Nanobody designs against an SseB N-terminal domain-containing protein

The target was an SseB protein N-terminal domain-containing protein from Saccharopolyspora, possibly a single domain of it, and the starting design was a 122-residue nanobody. All structures and binding outcomes here were computed, and none was measured. Numbering runs sequentially along each chain and follows no antibody scheme.

Target sequence: MSVGEPDLTALARAVSAGERPIKAFYAAFAKAVVYARRPERPGVFVTDTEGQGRWTVAFTSLDRLAAYAGECDYISMPGSIFLELVPPGVGVMVDPDDDHRLPLVARVDDFFALEREWKRTAPARQAAARKAVR

Starting design: QVQLVESGGGLVQAGGSLRLSCAASGRTNFLFAAGWFRQAPGKERDIVAAIEFFDLEDYYADSVKGRFTISRDNAKNTVYLQMNSLKPEDTAVYYCNAMTFDPSEFKFQMSWGQGTQVTVSS

Structure prediction before any mutation:
């Protein structure tokens, strides 16, 4: 008898209520089997919600995926592996149609994206500045 | 709402060490990541180091690799920056930040502390 799925939803509710930190959910999520629609190419589906960011969805059960997307081909994997598939700057909404829905961050690249781009192009900018002075 | 308070800054001789602390309080249930940024006089705020609470690889700016170490104490909701082999160019105001989620705006967002001064004299 599996207790992972009930524990995961109860934990999600506790995080939303402020009783537990999100990192507790990550630990359980990482080990759990999660479900998503199967894309034609490897990866995850991404929806860009203007003003609210870019998102993908993950489900803790096939029944929840089916309720959300209807009958569809799916992928399943440990949550830790799913998070590795998520592109930079994309949030993960777990069980989006449930009261226990939770947002996750798979990557913190948006946190530093502007800084990384600025540093990556700095040699070209510095060279252009030196040339302009001459 | 998450409040971040930095401490541990001060004046130190070149070659010395300091340990900065960033204590998080308030609504910490959606605390996904934390980092340290610094701003030297006349310069833009620049990333120093970051740590992800789901145990992905720590990030360090090239200028501090091998000298600075970011770490966390989950029991205290505190993130640390151990700064060794300090140089005058490390002089800056150091800011802690955290990546959180705002359910009212349905957005991930950054929260910032007020900063702590680090001055490295030659």
């Amino acid at each position: 008898m599996s207790v992972g799925e009930p524990d995961l939803t109860a934990l999600a509710r506790a995080v939303s209520a402020g009783e537990r930190p999100i990192k507790a959910f990550y630990a359980a999520f990482a080990k759990a089997v999660v479900y998503a629609r199967r894309p034609e190419r490897p990866g995850v589906f991404v929806t860009d919600t203007e003003g609210q960011g870019r998102w993908t969805v993950a489900f803790t059960s096939l029944d929840r995926l089916a309720a959300y997307a209807g009958e569809c081909d799916y992928i399943s994997m440990p949550g830790s592996i799913f998070l590795e598939l998520v592109p930079p700057g994309v949030g993960v909404m777990v069980d989006p149609d449930d009261d226990h829905r939770l947002p996750l961050v798979a990557r913190v690249d948006d946190f530093f994206a502007l800084e990384r781009e600025w540093k990556r192009t700095a040699p070209a900018r510095q060279a252009a500045a030196r040339k302009a002075v001459r | 709402q998450v409040q971040l308070v930095e401490s541990g800054g001060g004046l130190v001789q070149a070659g010395g060490s300091l340990r900065l602390s960033c204590a998080a309080s308030g609504r910490t249930n959606f605390l996904f990541a934390a980092g340290w940024f610094r701003q030297a006089p006349g310069k833009e705020r620049d990333i120093v180091a970051a740590i992800e609470f789901f145990d992905l690889e720590d990030y360090y700016a090239d200028s501090v690799k091998g000298r600075f170490t970011i770490s966390r104490d989950n029991a205290k909701n505190t993130v640390y920056l151990q700064m060794n082999s300090l140089k005058p160019e490390d002089t800056a105001v150091y800011y802690c930040n955290a990546m959180t989620f705002d359910p009212s705006e349905f957005k991930f967002q950054m929260s910032w502390g007020q900063g702590t001064q680090v001055t490295v004299s030659s």

The nanobody sat on a largely hydrophobic surface built from helices, strands and loops. In CDR1, F30 and F32 covered target V15, I22, Y26 and the stretch from L102 to V105, while R27 and N29 hydrogen-bonded to the target backbone around V15 and S16. In CDR2, F54 lay against target Y26, and A50 and E52 met target F112 and V108. CDR3 placed F101, F106 and F108 around target W55, with M99 near target F111. Framework D46 formed a salt bridge with target K119 but also lay close to the like-charged target E115.

Each mutant was made from the best design so far, the incumbent, and compared with it. Replacements always refer to the nanobody.

Mutant 1. F101W enlarged a CDR3 ring that rested against target W55 and P103. The predicted effect was strongly negative. No reliable binding pose emerged, so there were no new contacts to inspect. The bulkier indole may have been hard to accommodate beside those target residues.

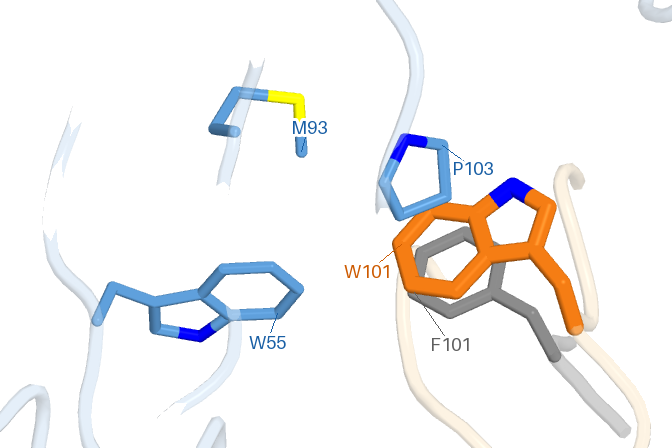
F101W laid onto the earlier design's pose near target W55, M93 and P103, with the old side chain gray, the new one orange and target residues blue. The close-ups each come from a single predicted structure, whose polar contacts are dashed; only those that persist from model to model count as bonds in the text.

Mutant 2. F32H changed the CDR1 residue that contacted target I22, Y26, L104 and V105. Predicted binding was much weaker, and the nanobody could not be placed with confidence. Histidine keeps a flat ring but is smaller and carries polar nitrogens, which probably suited this hydrophobic patch poorly.

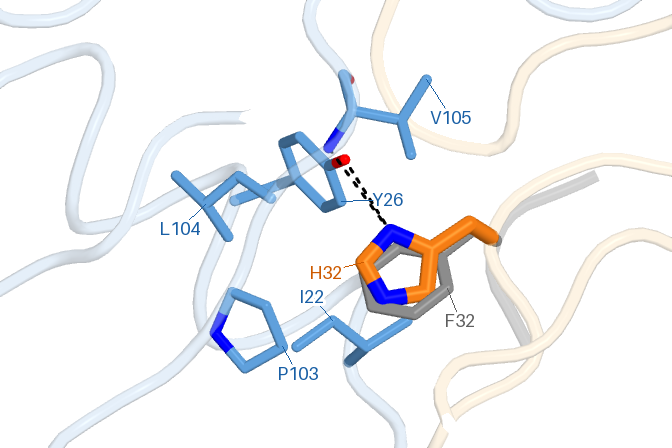
F32H with target I22, Y26, P103, L104 and V105.

Mutant 3. F54S removed a CDR2 ring that lay against target Y26, V105 and A106. The result was a predicted loss. Serine made no lasting contact with the target. Nanobody M110 picked up target E115, but F30 lost target I22 and the D46 salt bridge with target K119 disappeared. Serine was probably too small and polar to cover the vacated surface.

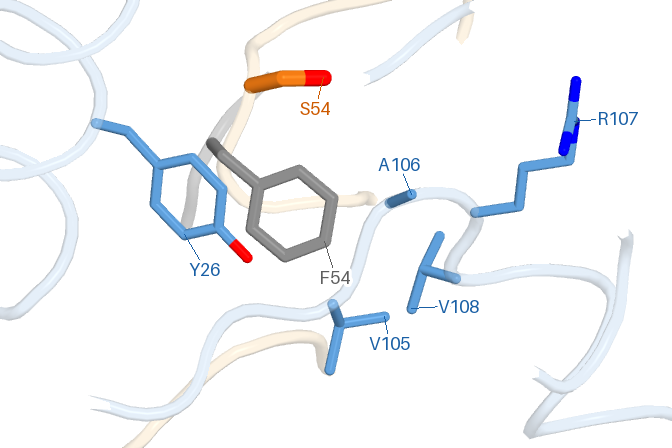
F54S with target Y26, V105, A106 and V108.

Mutant 4. F101Y added a hydroxyl to the CDR3 ring beside target W55 and P103. Predicted binding was sharply reduced, and the pose was uncertain. Together with the tryptophan result, this suggested that aromatic character alone was not enough, and that the site had little tolerance for extra size or a polar group.

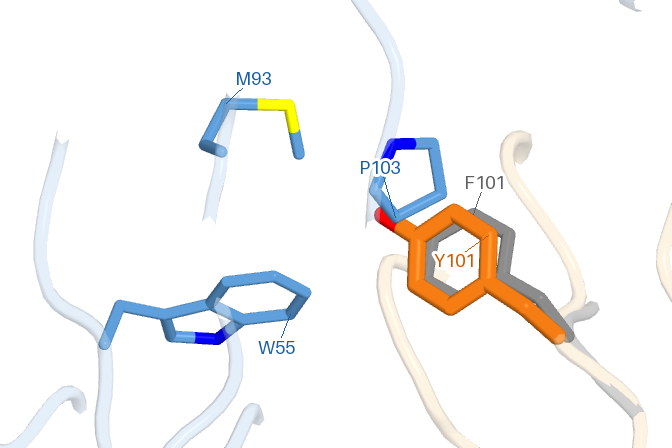
F101Y laid onto the earlier design's pose near target W55, M93 and P103.

Mutant 5. F53D put an acid in CDR2 where the phenylalanine only grazed target K23. The predicted effect was negative, with no dependable pose. An aspartate near a lysine might seem attractive, and so marginal an original contact did not explain the loss. The ring may have helped to shape its own loop.

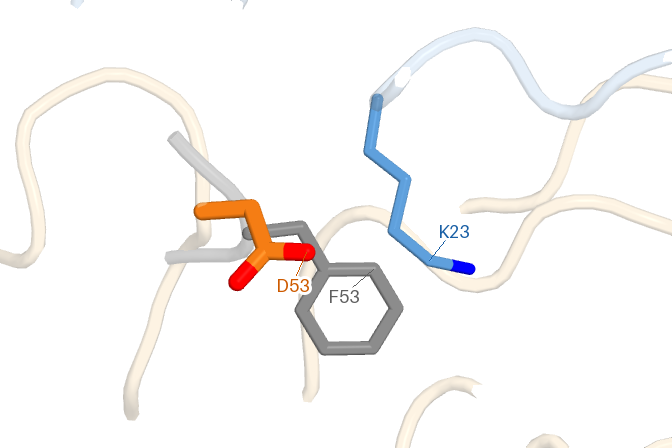
F53D laid onto the earlier design's pose near target K23.

Mutant 6. A33M lengthened a small CDR1 side chain that touched target V108. A large predicted loss followed, and the complex had no well-defined arrangement. Alanine likely fitted a tight space where methionine would have crowded either the target or neighboring nanobody residues.

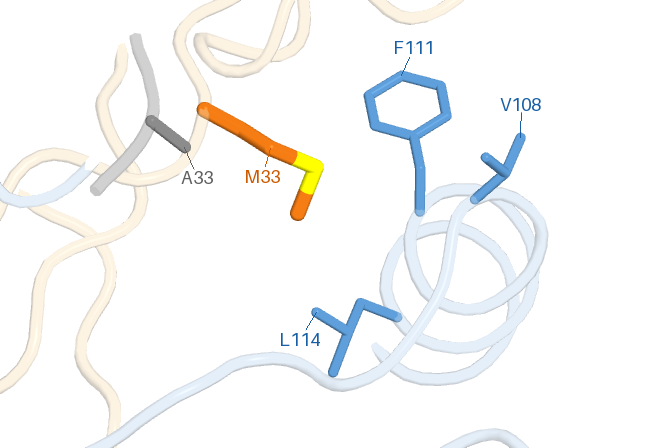
A33M with target V108, F111 and L114.

Mutant 7. F32M offered a flexible hydrophobic chain in place of the ring against target I22, Y26, L104 and V105. Predicted binding was far weaker, and no trustworthy pose was found. Since neither a polar ring nor a nonpolar chain had served, the patch appeared to need both the shape and the hydrophobicity of phenylalanine.

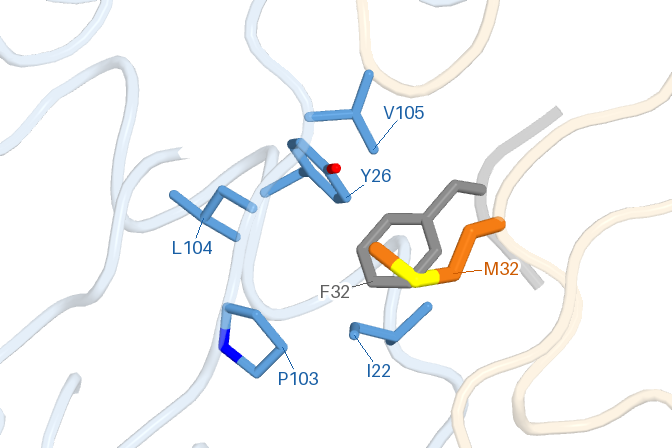
F32M with target I22, Y26, P103, L104 and V105.

Mutant 8. K107G removed a CDR3 side chain that only brushed target G51 and Q52. The predicted effect was heavily negative, and the placement of the nanobody became uncertain. Those light contacts hardly accounted for it. Glycine makes a backbone more flexible, and may have loosened the loop between nanobody F106 and F108.

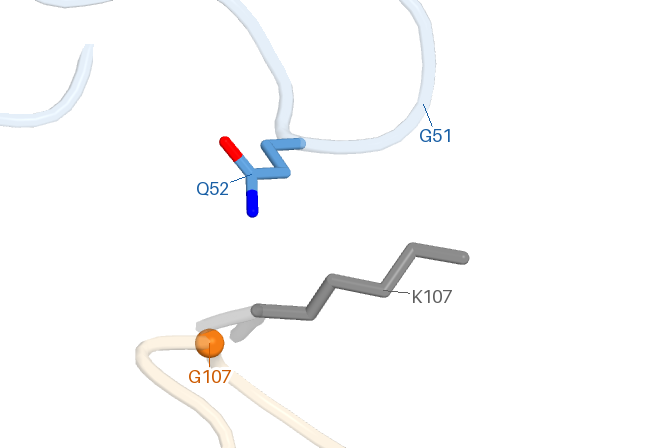
K107G laid onto the earlier design's pose near target G51 and Q52.

Mutant 9. F108Y added a hydroxyl to the CDR3 ring nestled among target W55, G91, P103, L104 and V105. Predicted binding was greatly reduced, with no reliable pose. In such a nonpolar setting, the hydroxyl would probably have shed its water without finding a hydrogen-bond partner.

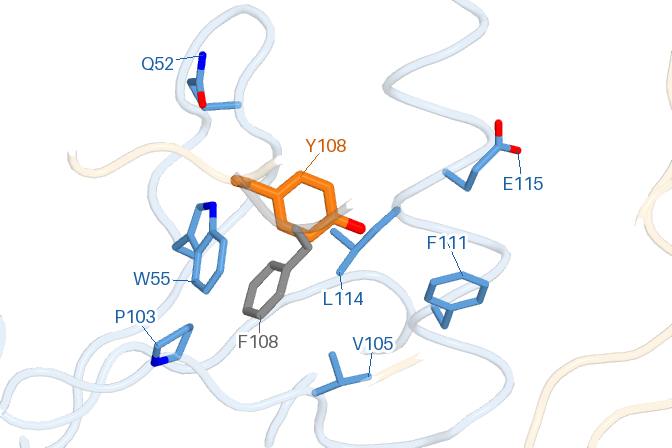
F108Y with target Q52, W55, P103, V105 and F111.

Mutant 10. L56D introduced an acid at a CDR2 position where leucine had no consistent contact with the target. Predicted binding was much stronger, and this mutant became the incumbent. D56 formed a salt bridge with target K23, and the pose shifted. Nanobody N29 gave up target V15, G18 and I22 for a hydrogen bond to the backbone of target S16. F30 also reached target S16, and the backbone of nanobody E105 hydrogen-bonded to target Q52. Turning an idle hydrophobic residue into a charge partner likely drove the gain, though the adjusted pose may have contributed.

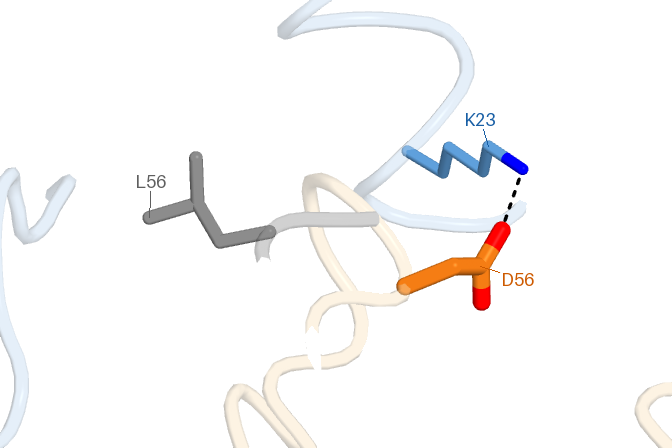
L56D with target K23, the old binder laid onto the new pose.

Mutant 11. F54Q, made with D56 in place, replaced the ring that now contacted target Y26, V105 and V108. The outcome was a predicted loss. Glutamine touched target I22, Y26, L104 and V105 and hydrogen-bonded to the V105 backbone. As the pose moved, nanobody D55 gained target Y26 and F101 gained target M93, but F30, M99 and F108 lost target P103, V105 and G91, respectively. The hydrogen bond apparently did not repay the lost hydrophobic packing.

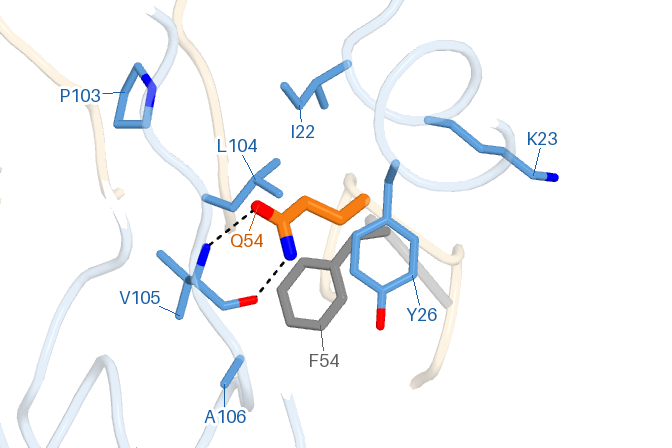
F54Q with target I22, Y26, L104 and V105.

Mutant 12. F32H was tried on the D56 incumbent, where the phenylalanine met target I22, Y26, P103, L104 and V105. The predicted effect was again strongly negative, and no pose could be trusted. The salt bridge elsewhere did not seem to relieve the need for a nonpolar ring here.

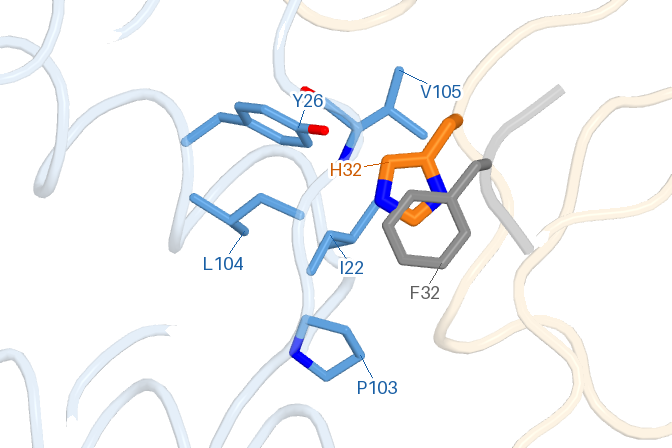
F32H with target I22, Y26, P103, L104 and V105.

Mutant 13. F101W was also repeated on this incumbent, whose F101 still rested on target W55 and P103. Predicted binding was far weaker. This time a pose was obtained, a shifted one in which tryptophan touched target M93 and P103 but had left W55. Nanobody F30 lost target L102 and P103, and N29 switched its hydrogen bond from target S16 to V15. F32 and E52 gained target A106 and R107, respectively. The larger ring seemed to fit only by displacing the rest of the interface.

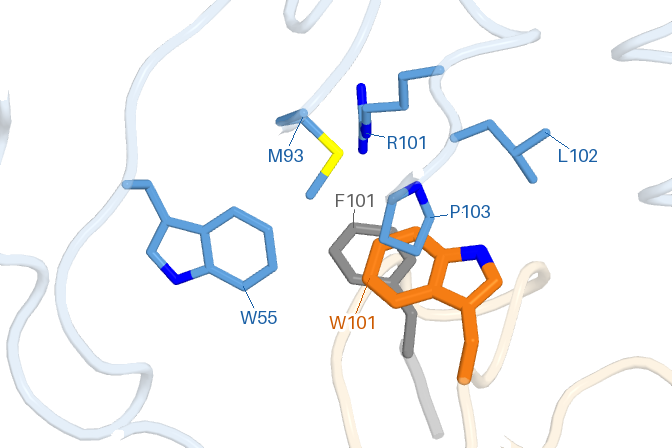
F101W with target W55, M93, L102 and P103.

Mutant 14. F108E put a charge where the ring contacted target W55, G91, P103 and V105. It brought a large predicted loss and left the pose unresolved. Burying a carboxylate among nonpolar groups is costly, and this result, like that for tyrosine, suggested a site intolerant of polar atoms.

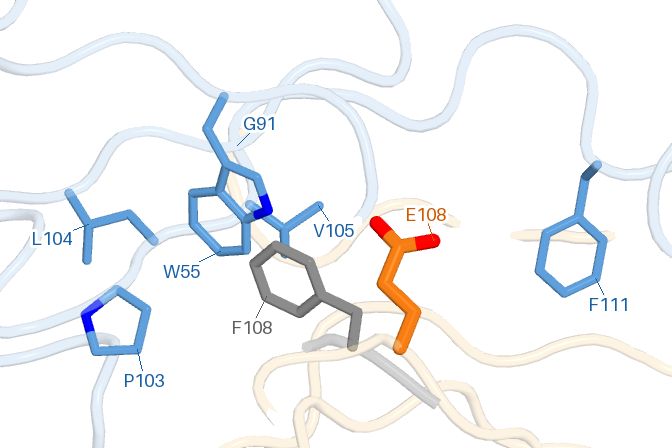
F108E with target W55, G91, P103, V105 and F111.

Mutant 15. M99L exchanged a CDR3 methionine touching target V105 and F111 for a branched side chain of similar size. Predicted binding was improved, and the mutant became the incumbent, carrying L56D + M99L. Leucine kept the existing contacts and added target V108 and F112. Its compact, less flexible shape probably filled this hydrophobic hollow better.

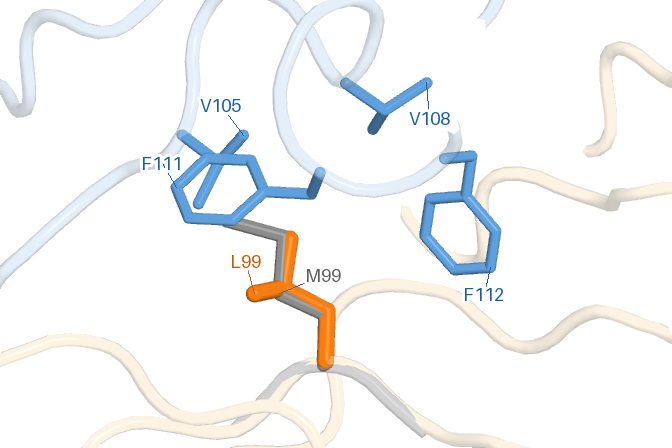
M99L with target V105, V108, F111 and F112.

Mutant 16. F54Q was repeated with both D56 and L99 present, again replacing a ring against target Y26, V105 and V108. Predicted binding was reduced. Glutamine contacted target I22, Y26 and V105 and made the same backbone hydrogen bond, but did not reach V108. Nanobody F32 lost target Y26, and F108 lost target G91 and P103. The ring at position 54 may thus have helped to seat the other phenylalanines.

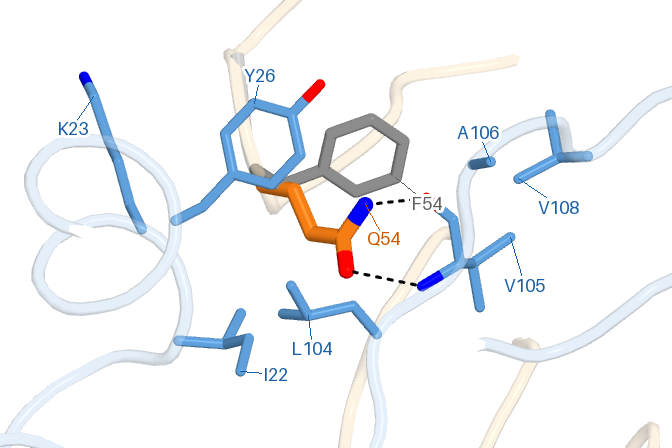
F54Q with target I22, Y26, V105 and V108.

Mutant 17. F53D was tried on the same incumbent, where F53 made only glancing contact with target K23. The predicted loss was large. Aspartate touched target I22 and K23 but formed no salt bridge. The pose shifted, and nanobody F30, F37 and K107 lost target S16, F112 and Q52, respectively. Because this replacement had also cost predicted binding before D56 existed, crowding of acids could not be the whole reason. A structural role for the ring remained plausible.

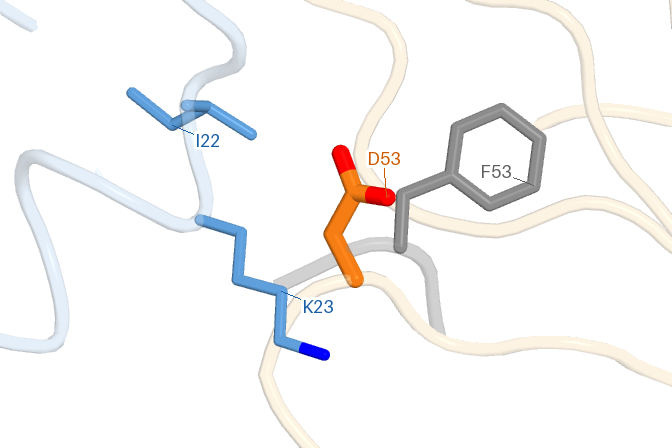
F53D with target I22 and K23.

Mutant 18. F101L put a smaller aliphatic side chain in place of the ring on target W55 and P103. The predicted effect was negative. Leucine kept target P103 but lost W55. Nanobody F106 exchanged target Q52 for R101, F32 lost target P103, and N29 lost its hydrogen bond to target S16. Leucine seemed too short to span the site, whereas tryptophan and tyrosine were probably too large or polar.

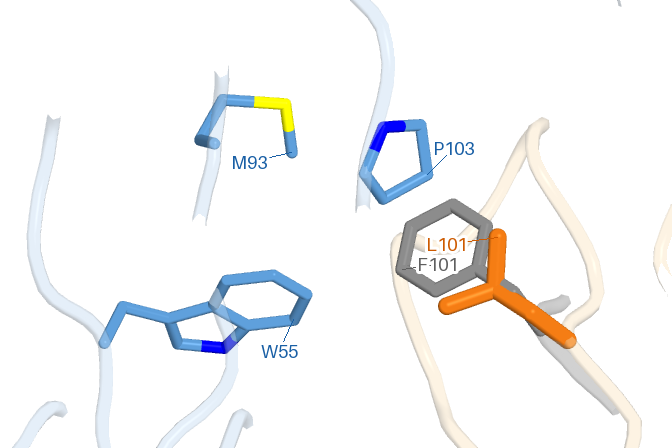
F101L with target W55, M93 and P103.

The best design overall was mutant 15, L56D + M99L. Its predicted binding was much stronger than that of the starting design, and its interface was modelled with confidence.

Final design: QVQLVESGGGLVQAGGSLRLSCAASGRTNFLFAAGWFRQAPGKERDIVAAIEFFDDEDYYADSVKGRFTISRDNAKNTVYLQMNSLKPEDTAVYYCNALTFDPSEFKFQMSWGQGTQVTVSS

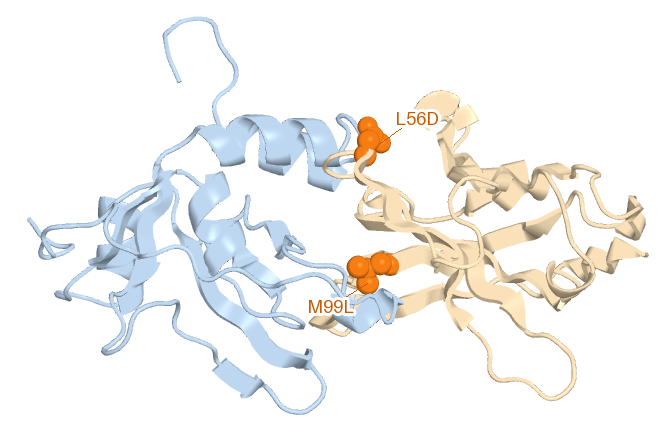
The whole final complex, with the target pale blue, the binder pale orange and the side chains that differ from the start as orange spheres.

The predictions favored a binder that covers this target's hydrophobic surface with closely fitted nonpolar side chains. Phenylalanine was preferred over every alternative tried at nanobody position 32, against target I22, Y26 and P103 to V105; at 54, against target Y26, V105 and V108; and at 101 and 108, around target W55 and P103. Leucine was favored over methionine at 99, facing target V105, V108, F111 and F112, and alanine over methionine at 33. An aspartate at 56, paired with target K23, gave the largest predicted gain.

The final model also placed nanobody F30 against target L102 and P103, F106 against target W55 and M93, and F37, I47 and A50 against target F112, with a salt bridge from E52 to target R116. None of those positions was varied, so their preferences remained untested.

The predictions argued against polar groups or extra bulk at the phenylalanine sites, and against trading a well-seated ring for a hydrogen bond. They also favored keeping nanobody F53 and K107, despite their light contact with the target. Added charge was rewarded only where it replaced a side chain with no steady contact and found a salt-bridge partner.